# Redesigning a nanobody for a Luteibacter repeat protein

The target is a tetratricopeptide repeat-containing protein from an unclassified Luteibacter, possibly just one domain of it: MSTEPFVIDALRAISHDTIALVRLFEAGNYEDAAHCARRIVTLAHDARLMRVWSAAIVVQTTLARDDRAMPHPVDAGVVGLVEEVERASAALDSDSPGDDGPSPLHRESDLHITSF

The starting binder is a nanobody: QVQLVETGGGLVQAGGSLRLSCAASGRTLSLPAMAWFRQAPGTEREFVALIFRGGHTKYADSVKGRFVISRDNDKNMAYLQMNSLKSEDTAIYYCGAATNFEVFFGVSESTIDYWGQGTQVTVSS

The predicted pose of the binder on its target:
């Protein structure tokens, strides 16, 4: 079964925005980091990547409260978003390689990526 | 900047086991993947194994079922457990780290941003 091109394109865009978000967050530019989070929320929702969407909402909400989001060296919300993007991308990669013959069993990660 | 230091290389008999360690230091929040590559004399550096920050793994076909990559994000460590070693596993093993999520869509030498100095693994028969 081939991976949907729309989901692949969405994950690539989400990945670039996640990299940008992390760099802006580490630089203390929370306003621009929040813009990245908003784009990720929209992209993930439209691609039905519900775990990524949920993690991005947490980041967006946290950054919208900028008076309480300050000075954590590592924000659990940002780390969580990175991990969900990794998980979603890894699941598609298992479907993409040349030896990715049909999988008669649906993986739980595929359900997390494509359901909801 | 990220610095990577490999340890654990050495001489081992065929059929034996060895565990490599890679310590990452510096700014590591944006390391979506850590990987092991290897290079035998006269060859290009080849992919061995990769582990994402969230724990998902990828392996070269030549090492599947024999090698296990793992990661401790709190200690910024990656490990390669190598079992059932063969003479063709003889190589310099390099730890690599990616700060670019493109590694999710394909792993190659060019998608790795930081490299260690390498550690020699020699498998004698």
């Amino acid at each position: 079964m081939s991976t949907e091109p729309f989901v692949i394109d969405a994950l690539r865009a989400i990945s670039h925005d996640t990299i940008a978000l992390v760099r802006l967050f580490e630089a203390g530019n929370y306003e621009d980091a929040a813009h990245c989070a908003r784009r990720i929320v929209t992209l993930a929702h439209d691609a039905r990547l519900m775990r990524v969407w949920s993690a991005a909402i947490v980041v967006q909400t946290t950054l919208a409260r900028d008076d309480r989001a300050m000075p954590h060296p590592v924000d659990a919300g940002v780390v969580g978003l990175v991990e969900e993007v990794e998980r979603a991308s890894a699941a598609l990669d298992s479907d993409s390689p040349g030896d990715d013959g049909p999988s008669p069993l649906h993986r739980e990660s595929d359900l997390h990526i494509t359901s909801f | 900047q990220v610095q990577l230091v490999e340890t654990g290389g050495g001489l081992v008999q065929a059929g034996g086991s060895l565990r490599l360690s890679c310590a990452a230091s510096g700014r590591t929040l944006s390391l979506p993947a850590m990987a092991w590559f290897r290079q035998a004399p006269g060859t290009e550096r080849e992919f061995v194994a990769l582990i994402f920050r969230g724990g998902h793994t990828k392996y070269a076909d030549s090492v599947k079922g024999r090698f296990v990559i793992s990661r401790d994000n709190d200690k910024n460590m990656a490990y390669l457990q190598m079992n059932s070693l063969k003479s063709e596993d003889t190589a310099i093993y390099y730890c690599g780290a990616a700060t670019n999520f493109e590694v999710f869509f394909g792993v190659s030498e060019s998608t790795i941003d930081y490299w260690g100095q390498g550690t020699q693994v020699t498998v004698s028969s």

The site spans two helical stretches of the target, Leu11 to Glu26 and Val82 to Asp93, and an acidic loop from Gly98 to Pro102. Numbering is sequential along each chain, with no antibody scheme. Every structure and binding outcome here is computed, not measured.

Each candidate is built from and compared with the baseline, the best design so far. The first baseline is the starting nanobody, which has no reliable modelled position on the target.

## Single positions across the three binding loops

Predicted binding with Glu102→Ala, in the nanobody's CDR3, worsens. The change removes a negative charge and most of the side chain, but neither version docks convincingly, so contacts cannot explain the loss.

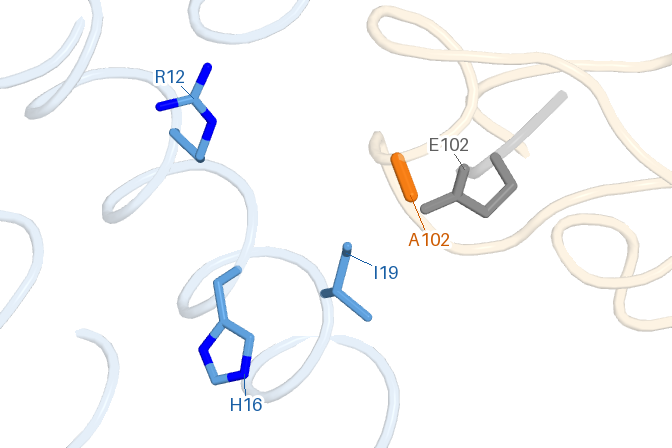
Glu102→Ala near target Arg12, His16 and Ile19, with the old side chain gray, the new one orange and target residues blue. In every panel, a dashed line is a polar contact in that particular model; only those that persist from model to model count as bonds in the text.

Phe101→Val, next door, is a probable impairment in the model. A small branched side chain offers less surface than a ring, though without a settled pose that explanation is a guess.

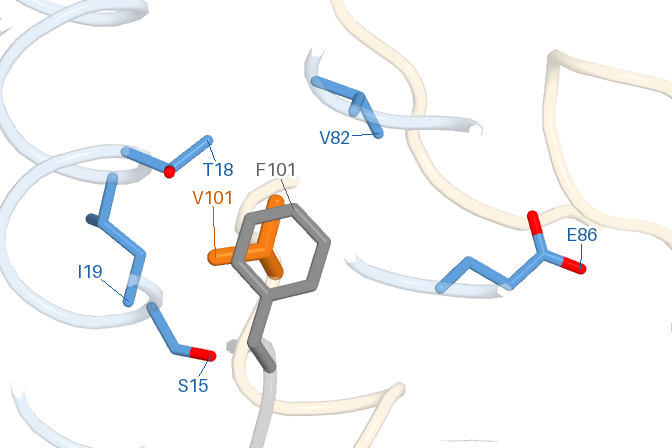
Phe101→Val near target Ser15, Ile19 and Glu86.

No effect on affinity is expected from Leu29→Ile in CDR1. One hydrophobic isomer replaces another, and the placement stays uncertain.

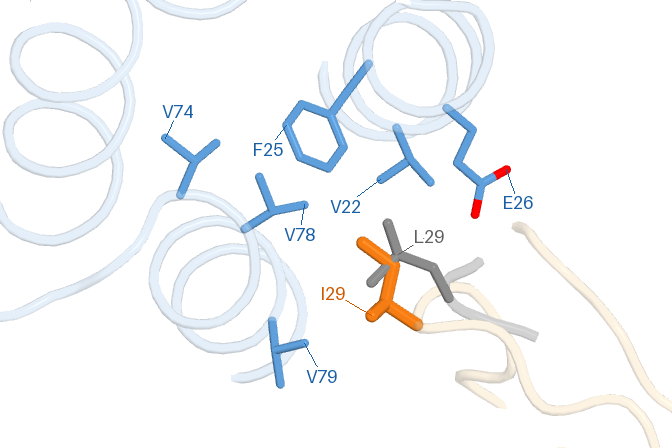
Leu29→Ile near target Val22, Phe25 and Val78.

Under Phe104→Lys in CDR3, predicted affinity goes down. A flexible, charged chain replaces the ring, with no dependable contacts to show why that hurts.

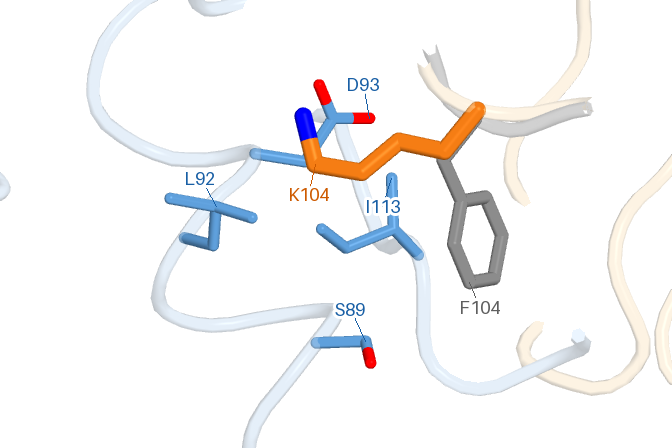
Phe104→Lys near target Ser89, Leu92 and Asp93, with the old binder laid onto the new pose.

Modelled binding with Phe104→Tyr also worsens, and the pose remains unresolved. Both substitutions add polarity, which this position may tolerate poorly.

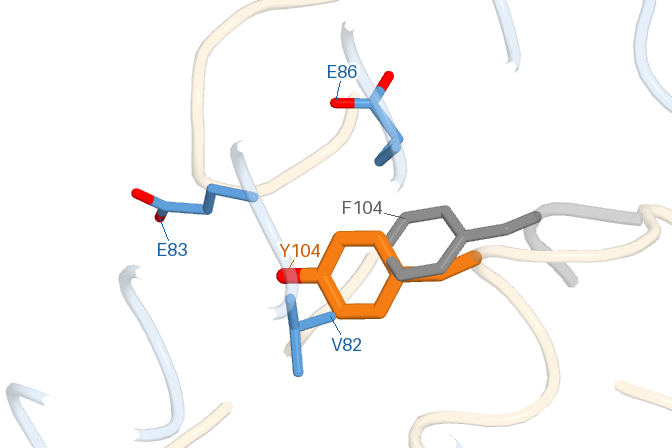
Phe104→Tyr near target Val82, Glu83 and Glu86, with the old binder laid onto the new pose.

Phe105→Tyr, also in CDR3, is predicted to be a wash. The added hydroxyl does not help the nanobody find a definite position.

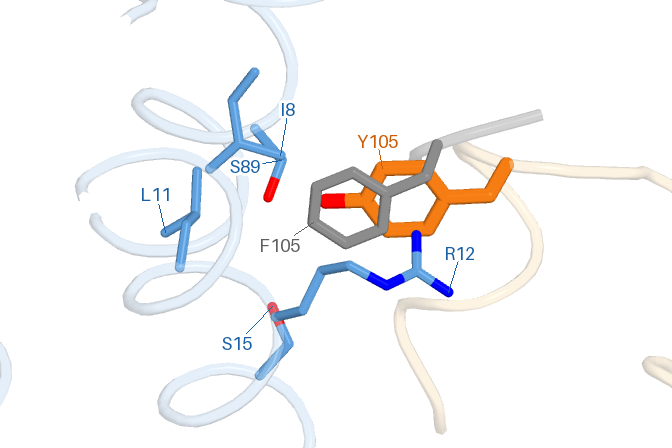
Phe105→Tyr near target Leu11, Arg12 and Ser89.

His56→Arg in CDR2 is expected to have no real effect on affinity. Arginine could pair with the site's acids, but no trustworthy interface emerges.

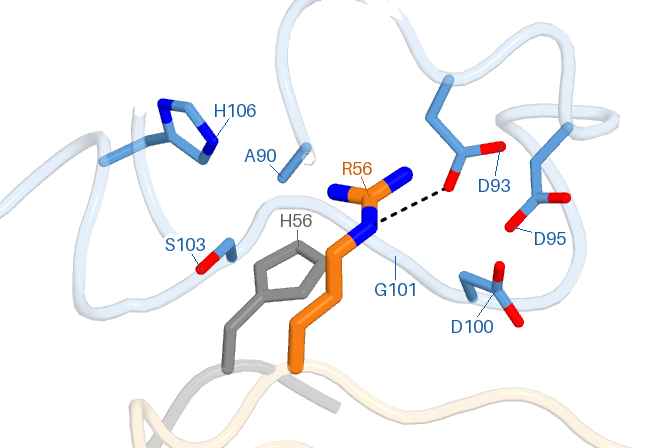
His56→Arg near target Ala90, Asp93 and Asp100.

Under Phe52→Trp in CDR2, computed affinity holds steady. The larger ring leaves docking uncertain, and the starting sequence is still the baseline.

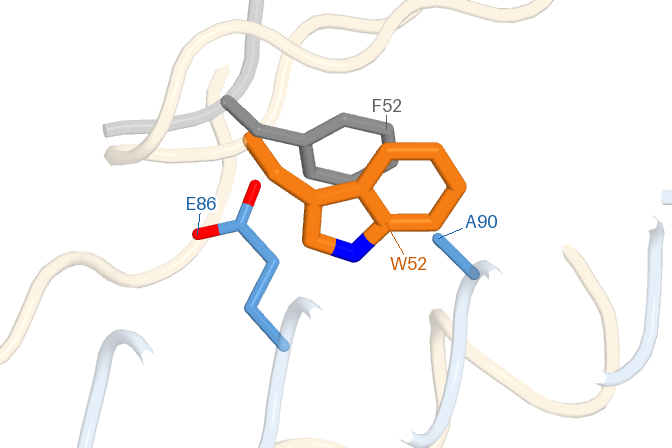
Phe52→Trp near target Glu86 and Ala90.

## The face around target Ile19 and Glu86

Predicted binding with Ser30→Trp in CDR1 and Phe101→Tyr in CDR3, made together, improves. A credible pose now appears. The nanobody's Trp30 lies against target Ile19, Val22 and Val82 and makes a backbone hydrogen bond to Arg23. Its Tyr101 rests on target Ser15, Ile19 and Glu86 and hydrogen-bonds to that glutamate.

A broad indole suits a hydrophobic patch, and tyrosine offers a hydroxyl that phenylalanine lacks. This candidate cannot divide the credit between them, and both enter the baseline.

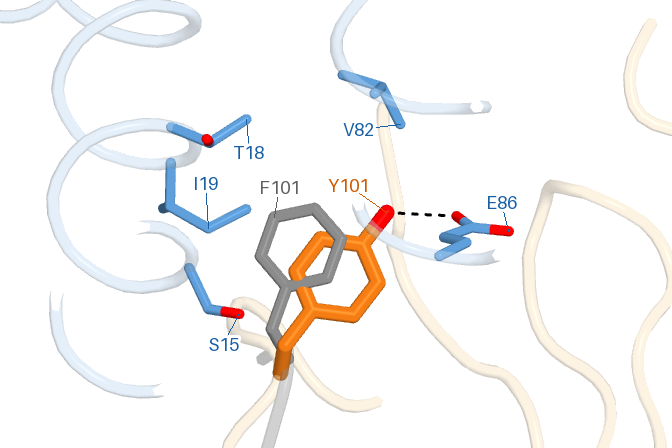
Phe101→Tyr near target Ser15, Ile19 and Glu86.

Phe104→Leu is a probable improvement in the model. The phenylalanine lay against target Glu86, Ser89 and Ala90, whereas leucine keeps Glu86 and makes a backbone hydrogen bond to Ser89. The pose shifts, and the nanobody's His56 and Tyr101 lose their packing on target Ala90 and Glu86, respectively. Contacts alone hardly explain the gain, though a smaller, still nonpolar side chain may seat more easily. Leu104 is carried forward.

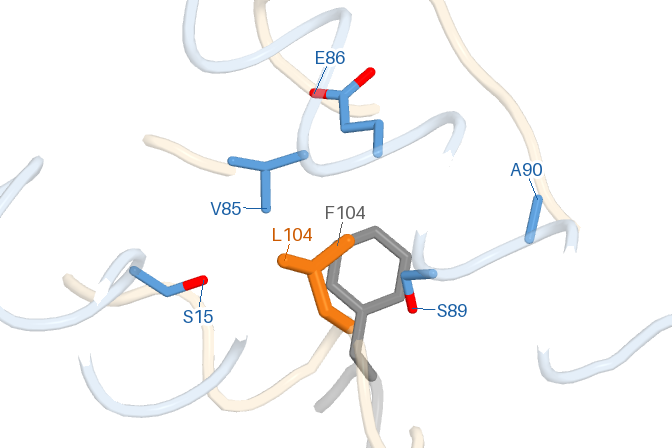
Phe104→Leu near target Glu86, Ser89 and Ala90.

Tried on this baseline, His56→Arg has a beneficial effect on predicted affinity. Histidine touched target Glu83 and Glu86, while the longer arginine lies along Glu86 and Ala90 and hydrogen-bonds to Ser89. As the pose adjusts, the nanobody's Arg53 gains a backbone hydrogen bond to target Glu86, and its Tyr101 packs there again.

Arg56 joins the baseline. The same change was neutral earlier, perhaps because it needs an established interface to be useful.

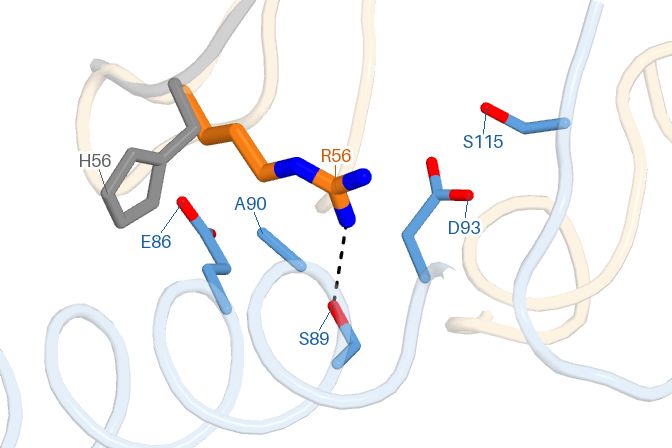
His56→Arg near target Glu86, Ser89 and Ala90, with the old binder laid onto the new pose.

Under the reversion Trp30→Ser, predicted affinity goes down sharply. Serine is too small to cover target Ile19, Val22 and Val82 as tryptophan did, and the nanobody no longer docks reliably. This isolates Trp30 as a key support of this baseline, so it stays.

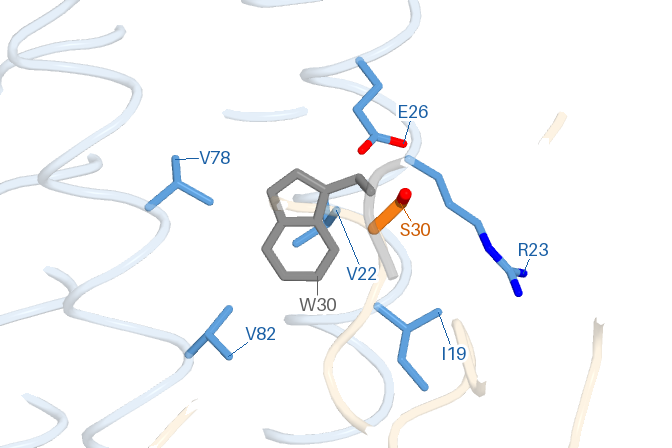
Trp30→Ser near target Ile19, Val22, Arg23 and Val82.

Modelled binding with Arg56→Asn holds. In a different pose, asparagine hydrogen-bonds to target Glu86, replacing arginine's packing and its bond to Ser89. A neutral polar residue apparently serves about as well as a positive one. With nothing gained, the baseline keeps arginine.

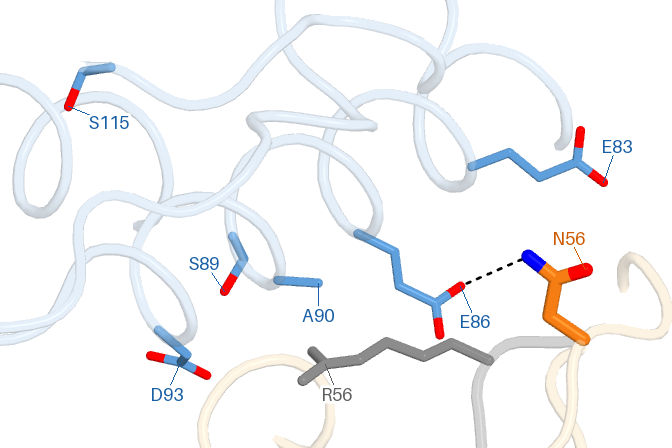
Arg56→Asn near target Glu86, Ser89 and Ala90.

Tyr101→Leu is predicted to be a severe impairment. Leucine still touches target Ser15 and Ile19 but loses both the packing and the hydrogen bond at Glu86. The pose slips, separating the nanobody's Trp30 from target Ile19 and its Arg56 from target Glu86 and Ser89. Tyrosine is retained, and its value probably lies in linking the two helical stretches.

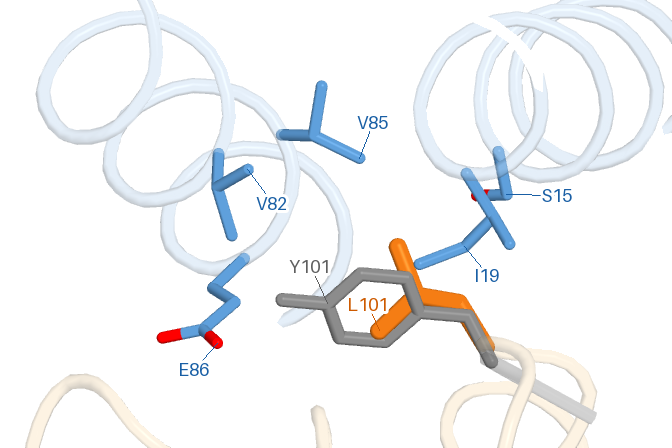
Tyr101→Leu near target Ser15, Ile19 and Glu86.

The expected effect on affinity of Arg56→Phe with Gly106→Phe, in CDR2 and CDR3, is detrimental. The nanobody docks differently, with its Phe56 on target Val78 and Val79, away from arginine's partners Glu86, Ser89 and Ala90. Its Phe106 reaches target Leu105, where glycine had no lasting contact. The new hydrophobic contacts seem not to repay the move, but neither change can be blamed alone. Both are dropped.

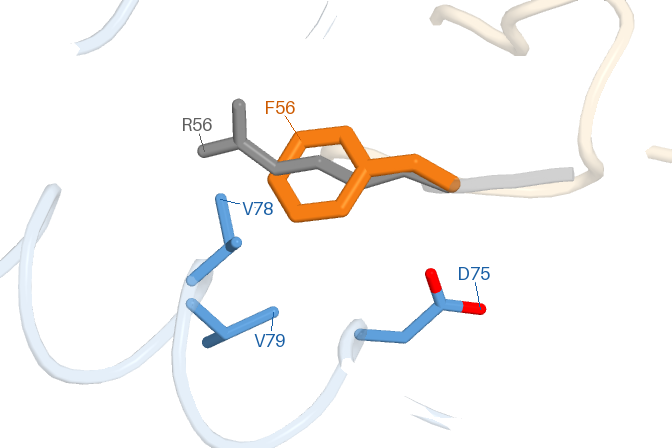
Arg56→Phe near target Asp75, Val78 and Val79, with the old binder laid onto the new pose.

Under Pro32→Leu in CDR1, computed affinity falls steeply. Either residue touches target Ile19, but the pose shifts and the nanobody's Trp30 loses target Ile19, Arg23 and Val82. A new salt bridge from nanobody Arg27 to target Glu26, and packing of nanobody Tyr101 on target His16, do not compensate. Proline stays, and its compact, rigid ring may be what keeps the loop in shape.

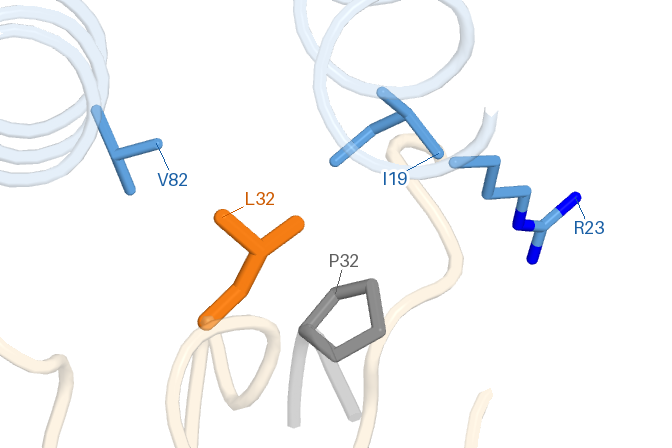
Pro32→Leu near target Ile19, Arg23 and Val82.

## CDR2, from target Val82 to the acidic loop

Predicted binding with Arg53→Leu improves. Arginine's only contact was a backbone hydrogen bond to target Glu86. Leucine keeps it and adds packing on Val82, a natural partner for a nonpolar side chain. The pose shifts, bringing nanobody Asn100 against target His16.

The nanobody's Trp30 again loses target Ile19, Arg23 and Val82, so those losses alone cannot explain the Pro32→Leu result. Here Leu53 may compensate by covering Val82 itself, and it enters the baseline.

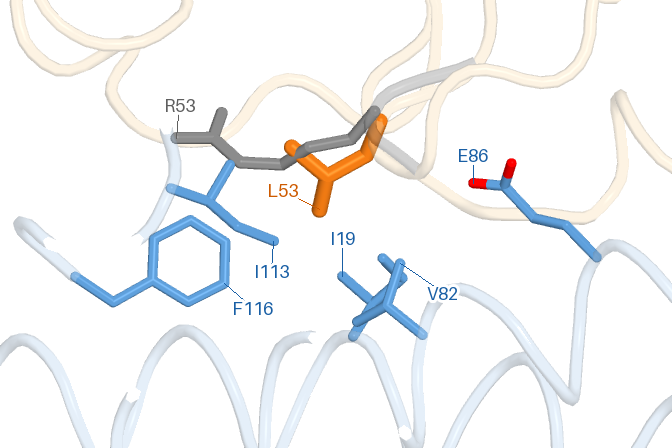
Arg53→Leu near target Ile19, Val82 and Glu86, with the old binder laid onto the new pose.

Arg56→Lys with Tyr59→Ser, both in CDR2, is a probable wash in the model. In this baseline, arginine forms a salt bridge with target Asp99. Lysine pairs with Asp93 instead, keeps the Glu86 contacts and trades packing on Ala90 for a hydrogen bond to Ser89. Serine only grazes target Gly98, whereas tyrosine rested on Asp100. The shifted pose also restores the backbone bond between nanobody Trp30 and target Arg23. Gains and losses may cancel, and the baseline stands.

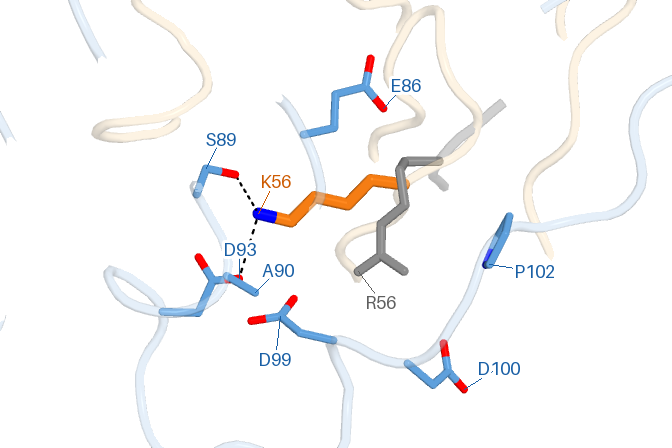
Arg56→Lys near target Glu86, Ser89, Asp93 and Asp99.

## The assembled interface

The best design carries Ser30→Trp, Arg53→Leu, His56→Arg, Phe101→Tyr and Phe104→Leu. It has a well-defined modelled interface and is predicted to bind far better than the start.

Its sequence is: QVQLVETGGGLVQAGGSLRLSCAASGRTLWLPAMAWFRQAPGTEREFVALIFLGGRTKYADSVKGRFVISRDNDKNMAYLQMNSLKSEDTAIYYCGAATNYEVLFGVSESTIDYWGQGTQVTVSS

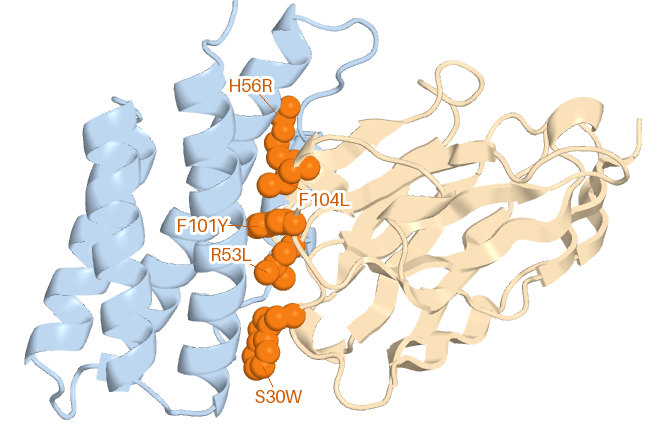
The whole final complex, with the target pale blue, the binder pale orange and the side chains that differ from the start as orange spheres.

The predictions favor nonpolar cover for the target's Ile19, Val22 and Val82. The nanobody supplies it with a compact Pro32 on Ile19, a large aromatic Trp30 that ends up against Val22 and Glu26, and an aliphatic Leu53 on Val82.

Target Glu86 is the polar hub. It takes a hydrogen bond from nanobody Tyr101, whose ring also reaches target Ser15 and Ile19, and it makes backbone hydrogen bonds with nanobody residues 53 to 56. Position 56 appears to suit a polar side chain, with charge optional, while position 104, beside target Ser89, does best with leucine among the residues tried.

Around this core, nanobody Arg56, Lys58 and Lys64 pair with target Asp99, Asp93 and Asp100, respectively. Nanobody Glu102 pairs with target Arg12, and nanobody Phe105 covers target Leu11 and Leu92.

The predictions argue against shrinking the nanobody's Trp30, replacing the ring at 101 with an aliphatic side chain, swapping Pro32 for leucine, stripping the acid from 102, making 104 polar, or placing phenylalanine at 56 and 106 together.